The target is a phosphopantetheine-binding protein from a Caulobacter species, and the sequence used here may be a single domain of it. The site is formed by helices and their adjoining loops, and it mixes hydrophobic side chains with polar and charged ones.

The target sequence is: MSAQAMVKQDGGQDSVRRVLALVDAMLARKQRPAAAPDGDLREAGLSSLDTVNLMLAVEGEFDLFLPQDEMTPENFRSAEAIARLVERVA

The starting design, a minibinder of 94 residues, is: DNIEEMIKELVARTFNFLLRLFEEDGDPEDDIEEAEGIFRKAEKRYGKEIRKMIKKKNKDDDDDDDTIDDFEKFLKKLSKKYLKEIEEEIKKKQ

Folding the sequences together gives this model.
């Protein structure tokens, strides 16, 4: 069922899971359901200010600083997009 | 001084990212109090990183506390400057 999703075939799955935890914590505070990994975060209910908070949380979780030219609305549109960004920067 | 340049860059990144998002979304729900909260979170987070860097670099240095205070004051000054600019942008869109 989910055992193959935990296999070491793709190092990005751990990053997606960690980003989703951050996203879902924010959505829970707004009383919104958990996000799908590829779900549009604006449609899930995150405002522009929420998105900046998410960026700060992501930098803290992964202990990194994102380059300014990578901080775009497209890169923050979903948990998977953020995880791909983290994998590129890491 | 690499730490001062890092502080400028971190605050500017946060400000510029918020402006890009406002330009695309234009959400009227965003308000000044919420923006203040975000910049306070950024100040707290960047302040922690500044402390870590100074202590990692200068273990057991008596000047660490004064240096940390100076950088934290600089960070707060930059945050206030950018927050005023965001306030003006939000008021223009109302």
């Amino acid at each position: 069922m989910s055992a193959q999703a935990m296999v070491k075939q793709d190092g990005g799955q751990d990053s997606v899971r960690r980003v989703l935890a951050l996203v879902d914590a924010m959505l829970a505070r707004k009383q919104r359901p958990a996000a799908a990994p590829d779900g549009d975060l604006r449609e899930a209910g995150l405002s522009s200010l929420d998105t900046v908070n998410l960026m700060l949380a992501v930098e803290g979780e992964f202990d990194l600083f994102l380059p300014q030219d990578e901080m775009t609305p497209e890169n923050f549109r979903s948990a998977e997009a953020i995880a791909r960004l983290v994998e590129r920067v890491a | 001084d690499n730490i001062e340049e890092m502080i400028k860059e971190l605050v500017a990144r946060t400000f510029n990212f918020l402006l890009r998002l406002f330009e695309e979304d234009g959400d009227p729900e965003d308000d000044i109090e919420e923006a203040e909260g975000i910049f306070r979170k950024a100040e707290k987070r960047y302040g922690k990183e500044i402390r870590k860097m100074i202590k990692k670099k200068n273990k057991d240095d008596d000047d660490d506390d004064d240096t940390i205070d100076d950088f934290e004051k600089f960070l707060k000054k930059l945050s206030k400057k950018y927050l005023k600019e965001i306030e003006e942008e939000i008021k223009k869109k109302q």

All structures and binding outcomes here are computed predictions, and none has been measured in an experiment.

At the start, binder helix 1 sets Phe17 among target Thr51, Val52, Met55, Met71, Thr72 and Phe76, while binder Arg13 forms a salt bridge with target Glu59. The following loop reaches target Arg42, Ser48 and Leu49, and helix 2 runs along target Leu49, Val52, Asn53 and Leu56. Each design is made from the best one so far, the current lead, and compared with it.

The first design, the L10E and E49Q double mutant, should bind the target about as well as the starting design does. Binder Glu10, in helix 1, rests against target Phe65 as the leucine did. In helix 2, binder Gln49 also stays on Phe65, and it removes a negative charge from beside target Asp63. The substitutions could both be harmless, or relief of that repulsion could offset a cost at position 10. Neither is kept.

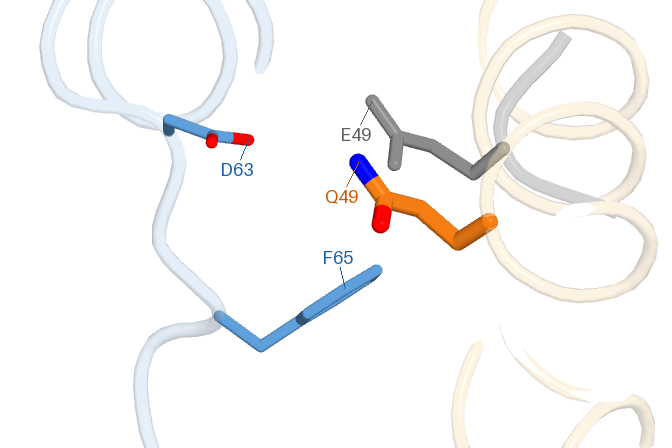
E49Q is shown near target Asp63 and Phe65, with the old side chain gray, the new one orange and target residues blue. In every panel, a dashed line is a polar contact in that particular model; the text counts only contacts that most of the models share.

With I38T, the binder likely ranks far above the current lead. Binder Ile38, in helix 2, lies against target Leu49, Val52 and Asn53. Threonine preserves those contacts and adds a hydrogen bond to Asn53, while nearby binder Ala35 takes over from Glu34 in touching target Leu49. Threonine is branched like isoleucine but carries a hydroxyl, so it probably suits a spot where hydrophobic side chains meet a polar amide. This design becomes the current lead.

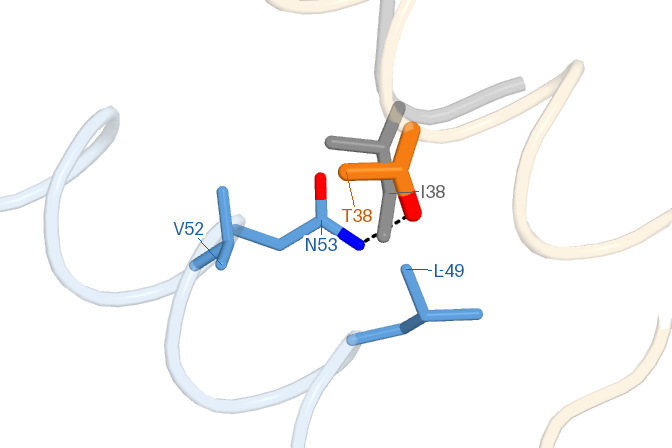
I38T is shown with target Leu49, Val52 and Asn53.

The L10K change is predicted to hurt binding severely. Binder Lys10 still lies against target Phe65, so the contacts do not explain the loss. Lysine may be a poorer partner than leucine for an aromatic ring, but a simple ban on charge will not do, since glutamate is tolerated here in the company of E49Q. Leu10 stays.

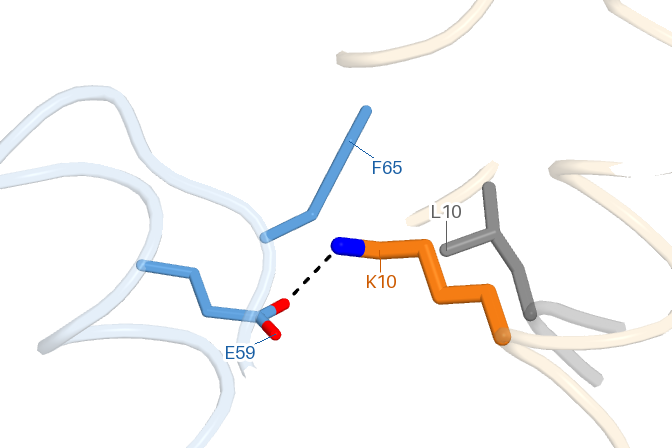
L10K is shown with target Glu59 and Phe65.

If R20L and K41R go ahead, the current lead is expected to be outperformed. In helix 1, binder Leu20 gives up the arginine's hydrogen bond to the backbone of target Met71 but remains on target Pro73, whose nonpolar ring suits a leucine. In helix 2, binder Lys41 sits near the like charge of target Arg29, whereas Arg41 hydrogen bonds to target Asn53. Either substitution could supply the gain, and both pass into the new lead.

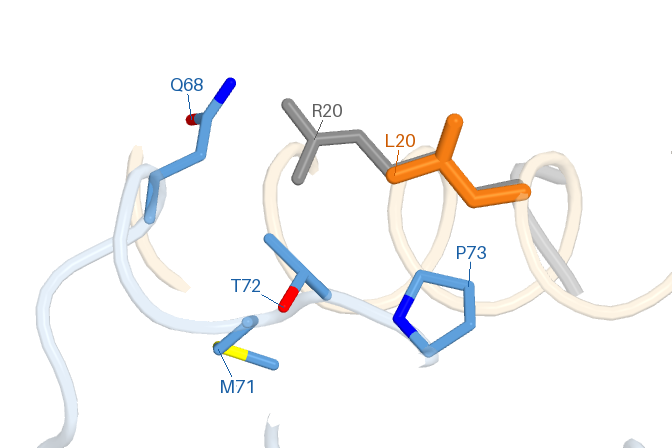
R20L is shown with target Gln68, Met71, Thr72 and Pro73.

The F17K and D25F mutant should bind far less avidly than the current lead. The binder can no longer be placed reliably on the target, so there are no new contacts to read. Binder Asp25, in the loop, has no stable partner in the lead, whereas Phe17 fills a largely hydrophobic pocket. Putting a charge in that pocket is the likelier cause, although this pair cannot separate the effects. Both substitutions are dropped.

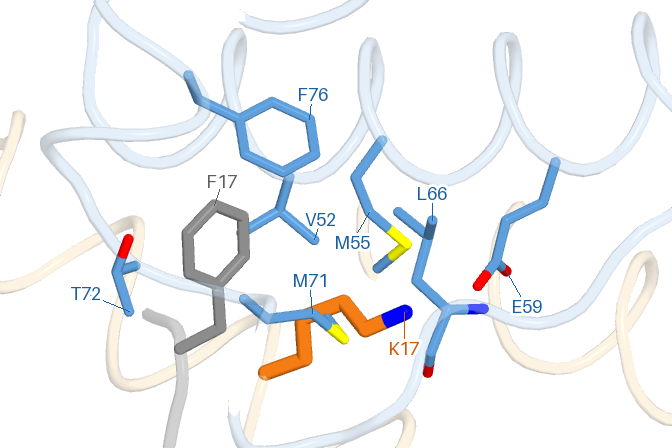
F17K, laid onto the earlier design's pose, is shown with target residues including Val52, Met55, Met71 and Phe76.

With L10K and F22L, the binder likely ranks far below the current lead. Both helix 1 positions keep their partners, Lys10 on target Phe65 and Leu22 on target Ser48. Elsewhere, binder Asp27 gains contact with target Ser47, and binder Glu49 is no longer close to target Asp63. None of this looks damaging, but L10K has already produced a large predicted loss alone and may account for this one. The lead is unchanged.

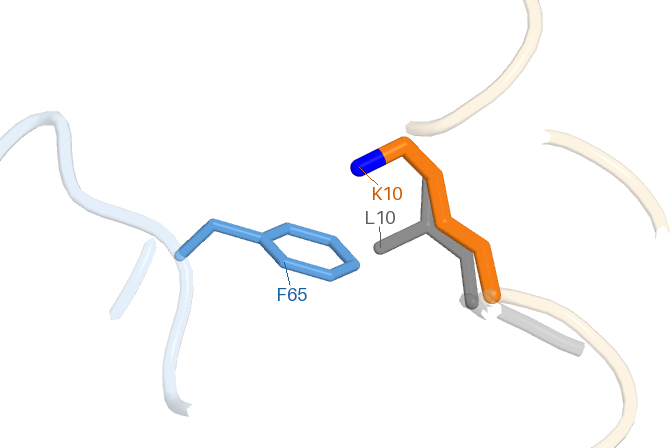
L10K is shown beside target Phe65.

Combining L10K with F17K is predicted to hurt binding greatly. The design replaces both the leucine on target Phe65 and the ring that sits among target Val52, Met55 and Phe76, and no trustworthy bound arrangement emerges. Helix 1 plausibly loses too much of its hydrophobic face, and the design is set aside.

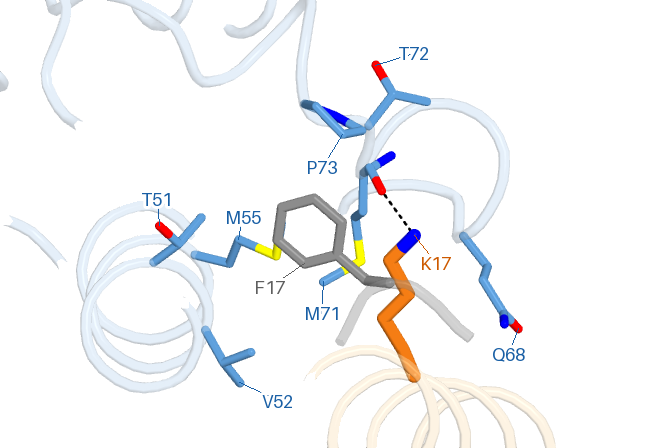
F17K is shown with target residues including Thr51, Val52, Met55 and Met71.

If L20I and Y46Q go ahead, the current lead should remain the better binder. Binder Ile20 touches target Pro73 as leucine does. In helix 2, binder Tyr46 covers target Leu56 and Phe65, but the smaller, polar Gln46 finds no lasting contact. Binder Arg13 now touches Phe65, and binder Glu49 is no longer near target Asp63. Lost aromatic packing is a reasonable explanation, though the different branching of isoleucine may also matter. Neither substitution is retained.

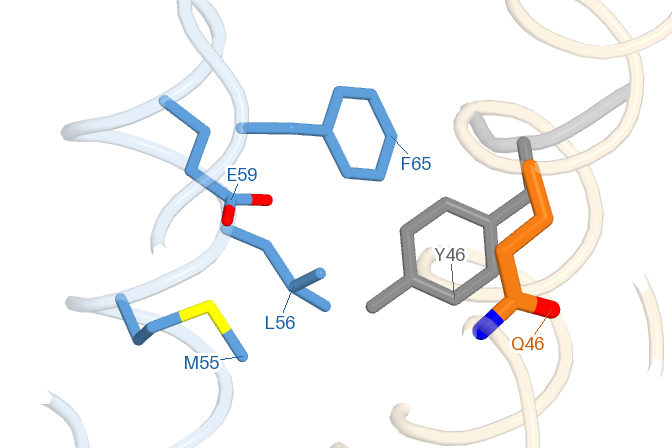
Y46Q is shown with target Met55, Leu56, Glu59 and Phe65.

The L20D and K52E mutant should bind much less avidly than the current lead. Binder Asp20 still meets target Pro73, but offers a carboxylate to a nonpolar ring. In helix 2, binder Lys52 only grazes target Asp63, and Glu52 has no consistent partner. Both substitutions make the binder more negative near a surface bearing target Asp63 and Glu74, so repulsion may add to poorer packing. The pair is discarded.

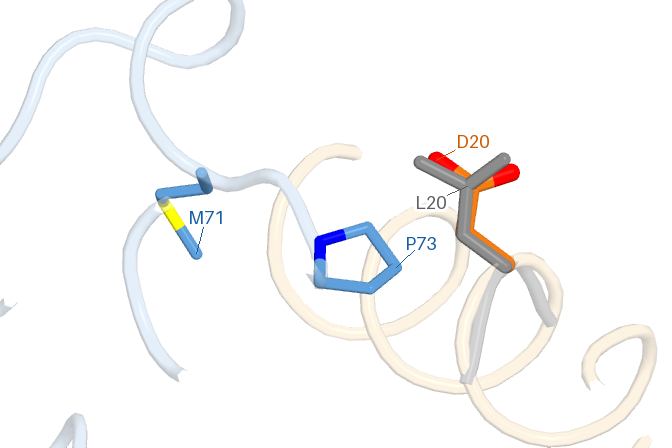
L20D is shown with target Met71 and Pro73.

With D25F alone, the binder likely ranks below the current lead. In the binder loop, Phe25 reaches target Arg42 and Pro73, where the aspartate holds no stable contact. However, binder Leu21 loses its backbone hydrogen bond to target Ser48, and binder Arg45 no longer rests on target Leu56. The bulky ring may shift how the binder sits, which shows why a new contact must be weighed against the whole interface. Asp25 stays.

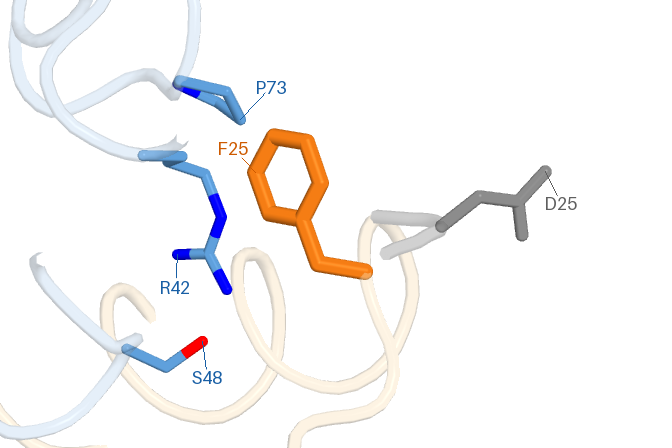
D25F is shown with target Arg42, Ser48 and Pro73.

The paired change L18I and E34F is predicted to help binding. In helix 1, binder Ile18 keeps the leucine's contacts with target Leu49 and Val52 but lets go of Ser48. In helix 2, binder Glu34 hardly reaches target Leu49, whereas Phe34 lies against both it and Asp50. Binder Phe22 also gains Leu49, as Ala35 and Thr38 lose it. In the loop, binder Asp27 meets target Ser47, and binder Glu29 forms a salt bridge with target Lys30. Better hydrophobic cover for Leu49 may underlie the gain, though neither substitution can be credited alone. This design becomes the current lead.

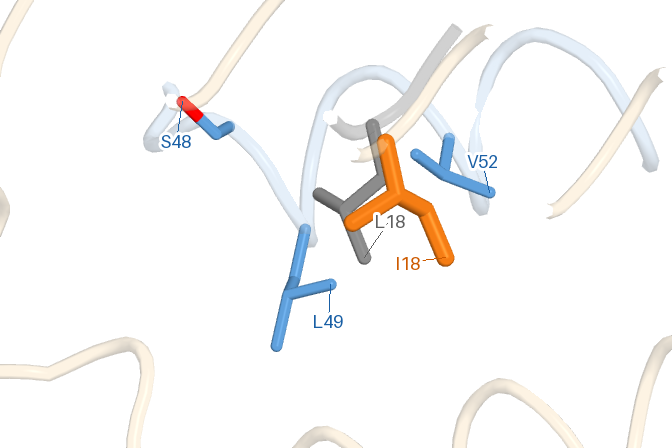
L18I is shown with target Ser48, Leu49 and Val52.

If F17K goes ahead by itself, the current lead is expected to be by far the better binder. Without the ring that contacts target Thr51, Val52, Met55, Met71, Thr72 and Phe76, the binder's placement becomes uncertain. This design isolates the substitution and suggests that binder Phe17 is an anchor. A flexible lysine cannot reproduce its shape, and stripping water from a charge is costly. Phe17 is retained.

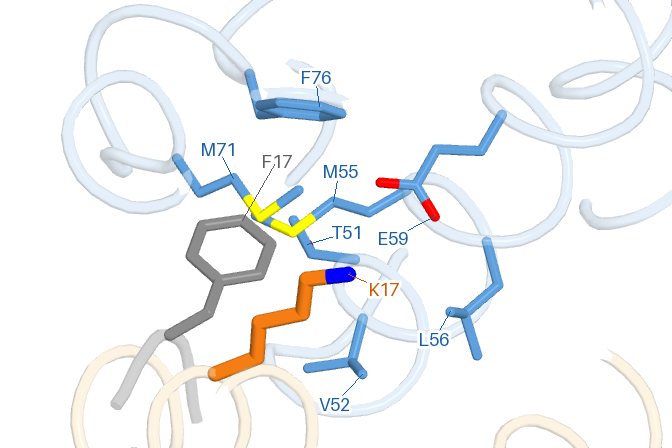
F17K is shown with target residues including Thr51, Met55, Met71 and Phe76.

The L10K mutant, now made in a background carrying Ile18 and Phe34, should bind less avidly than the current lead. Binder Lys10 again stays on target Phe65, while binder Glu24 loses a salt bridge with target Arg42, a distant effect with no obvious cause. The predicted penalty is milder than before but points the same way, so Leu10 stays.

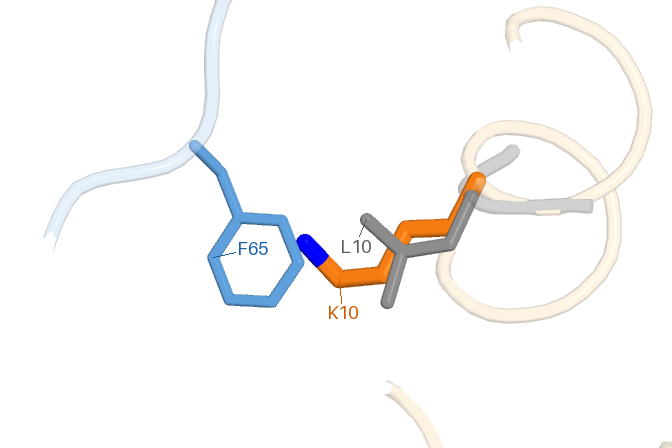
L10K is shown next to target Phe65.

With D30I and A35L, the binder likely ranks below the current lead. In the loop, binder Asp30 hydrogen bonds to target Ser47 and to the backbone of Ser48 and Leu49. The isoleucine side chain cannot make these bonds and merely brushes Leu49. In helix 2, binder Leu35 reaches Leu49 better than alanine does, and binder Asp25 gains a hydrogen bond to target Ser48. Yet binder Ile18, Asp27 and Glu29 lose their respective contacts with target Leu49, Ser47 and Lys30. The loop's polar network is probably worth more than the added packing, and the lead stands.

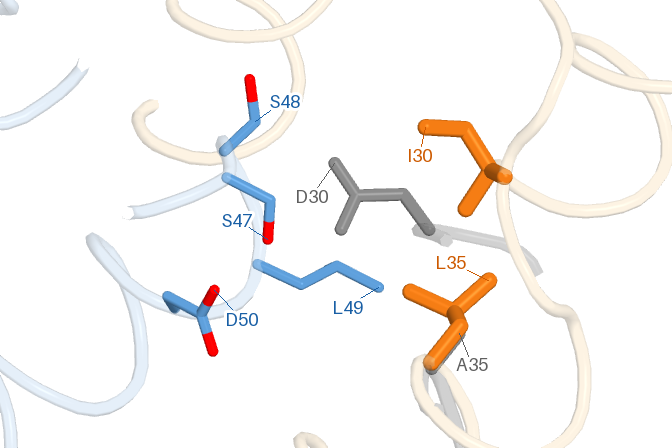
D30I and A35L are shown with target Ser47, Ser48, Leu49 and Asp50.

Applied to this lead, the L10K and F17K change is predicted to hurt binding badly. This time the contacts can be read. Binder Lys10 remains on target Phe65, while Lys17 touches target Met71 and hydrogen bonds to its backbone, abandoning the rest of the pocket. Binder Leu21, Phe22 and Glu24 also lose their respective contacts with target Pro73, Ser48 and Arg42. A hydrogen bond seems a poor exchange for the ring's packing, and neither substitution is kept.

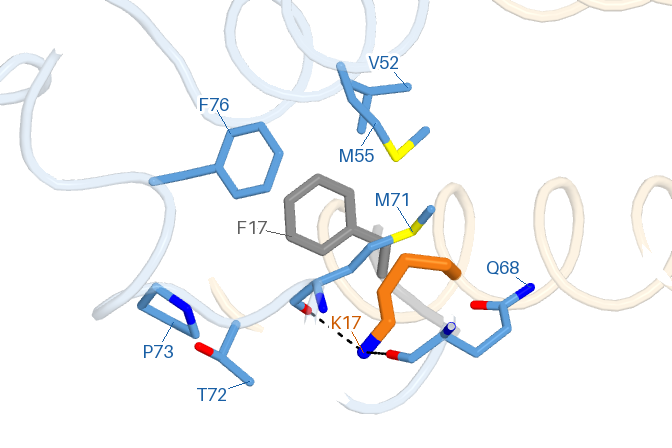
F17K is shown with target residues including Met55, Met71, Thr72 and Phe76.

If F22L goes ahead, the current lead should be the better binder. Binder Phe22 spans target Ser48 and Leu49, whereas Leu22 reaches only Ser48, and binder Phe17 also loses touch with target Thr51. Both side chains are hydrophobic, so the ring's size and reach probably make the difference. Phe22 stays.

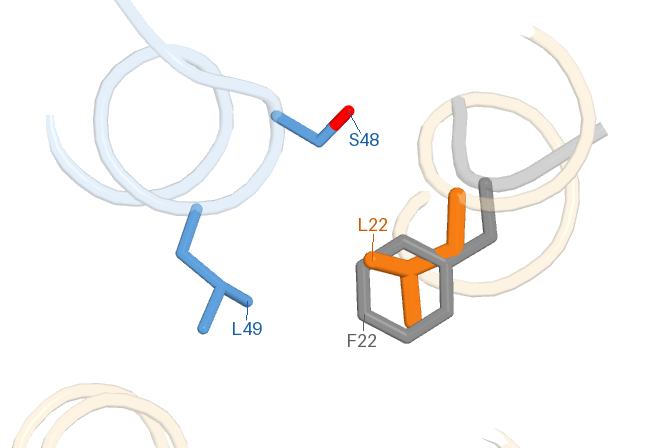
F22L is shown with target Ser48 and Leu49.

The best design overall carries L18I, R20L, E34F, I38T and K41R. It is predicted to bind far better than the starting design, and its interface is modelled with confidence.

Its sequence is: DNIEEMIKELVARTFNFILLLFEEDGDPEDDIEFAEGTFRRAEKRYGKEIRKMIKKKNKDDDDDDDTIDDFEKFLKKLSKKYLKEIEEEIKKKQ

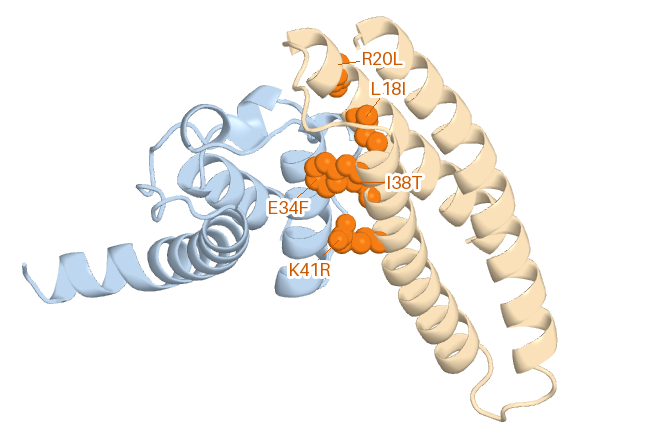
The final complex is shown with the target pale blue, the binder pale orange and the side chains that differ from the start as orange spheres.

For this target, the predictions favor a hydrophobic face on binder helix 1, centred on an aromatic Phe17 in the pocket around target Met55, Met71 and Phe76. Binder Leu10 covers target Phe65, binder Leu20 and Leu21 meet target Pro73, and binder Ile18 and Phe22 join Phe34 of helix 2 around target Leu49. Binder Tyr46 adds a ring over target Leu56 and Phe65. The preferences at positions 18, 20, 34 and 46 rest on paired substitutions and are less certain.

The predictions also favor polar side chains where the target offers a partner. The clearest case is binder Thr38, small and able to hydrogen bond to target Asn53. Paired designs support binder Arg41 and the hydrogen bonds of binder Asp30 with target Ser47 to Leu49, while binder Arg13 and Arg45, never varied, form salt bridges with target Glu59. The models argue against lysine at binder positions 10 and 17, leucine at 22 and phenylalanine at 25 and, more tentatively, against acidic residues at 20 and 52 or the loss of Asp30 or Tyr46.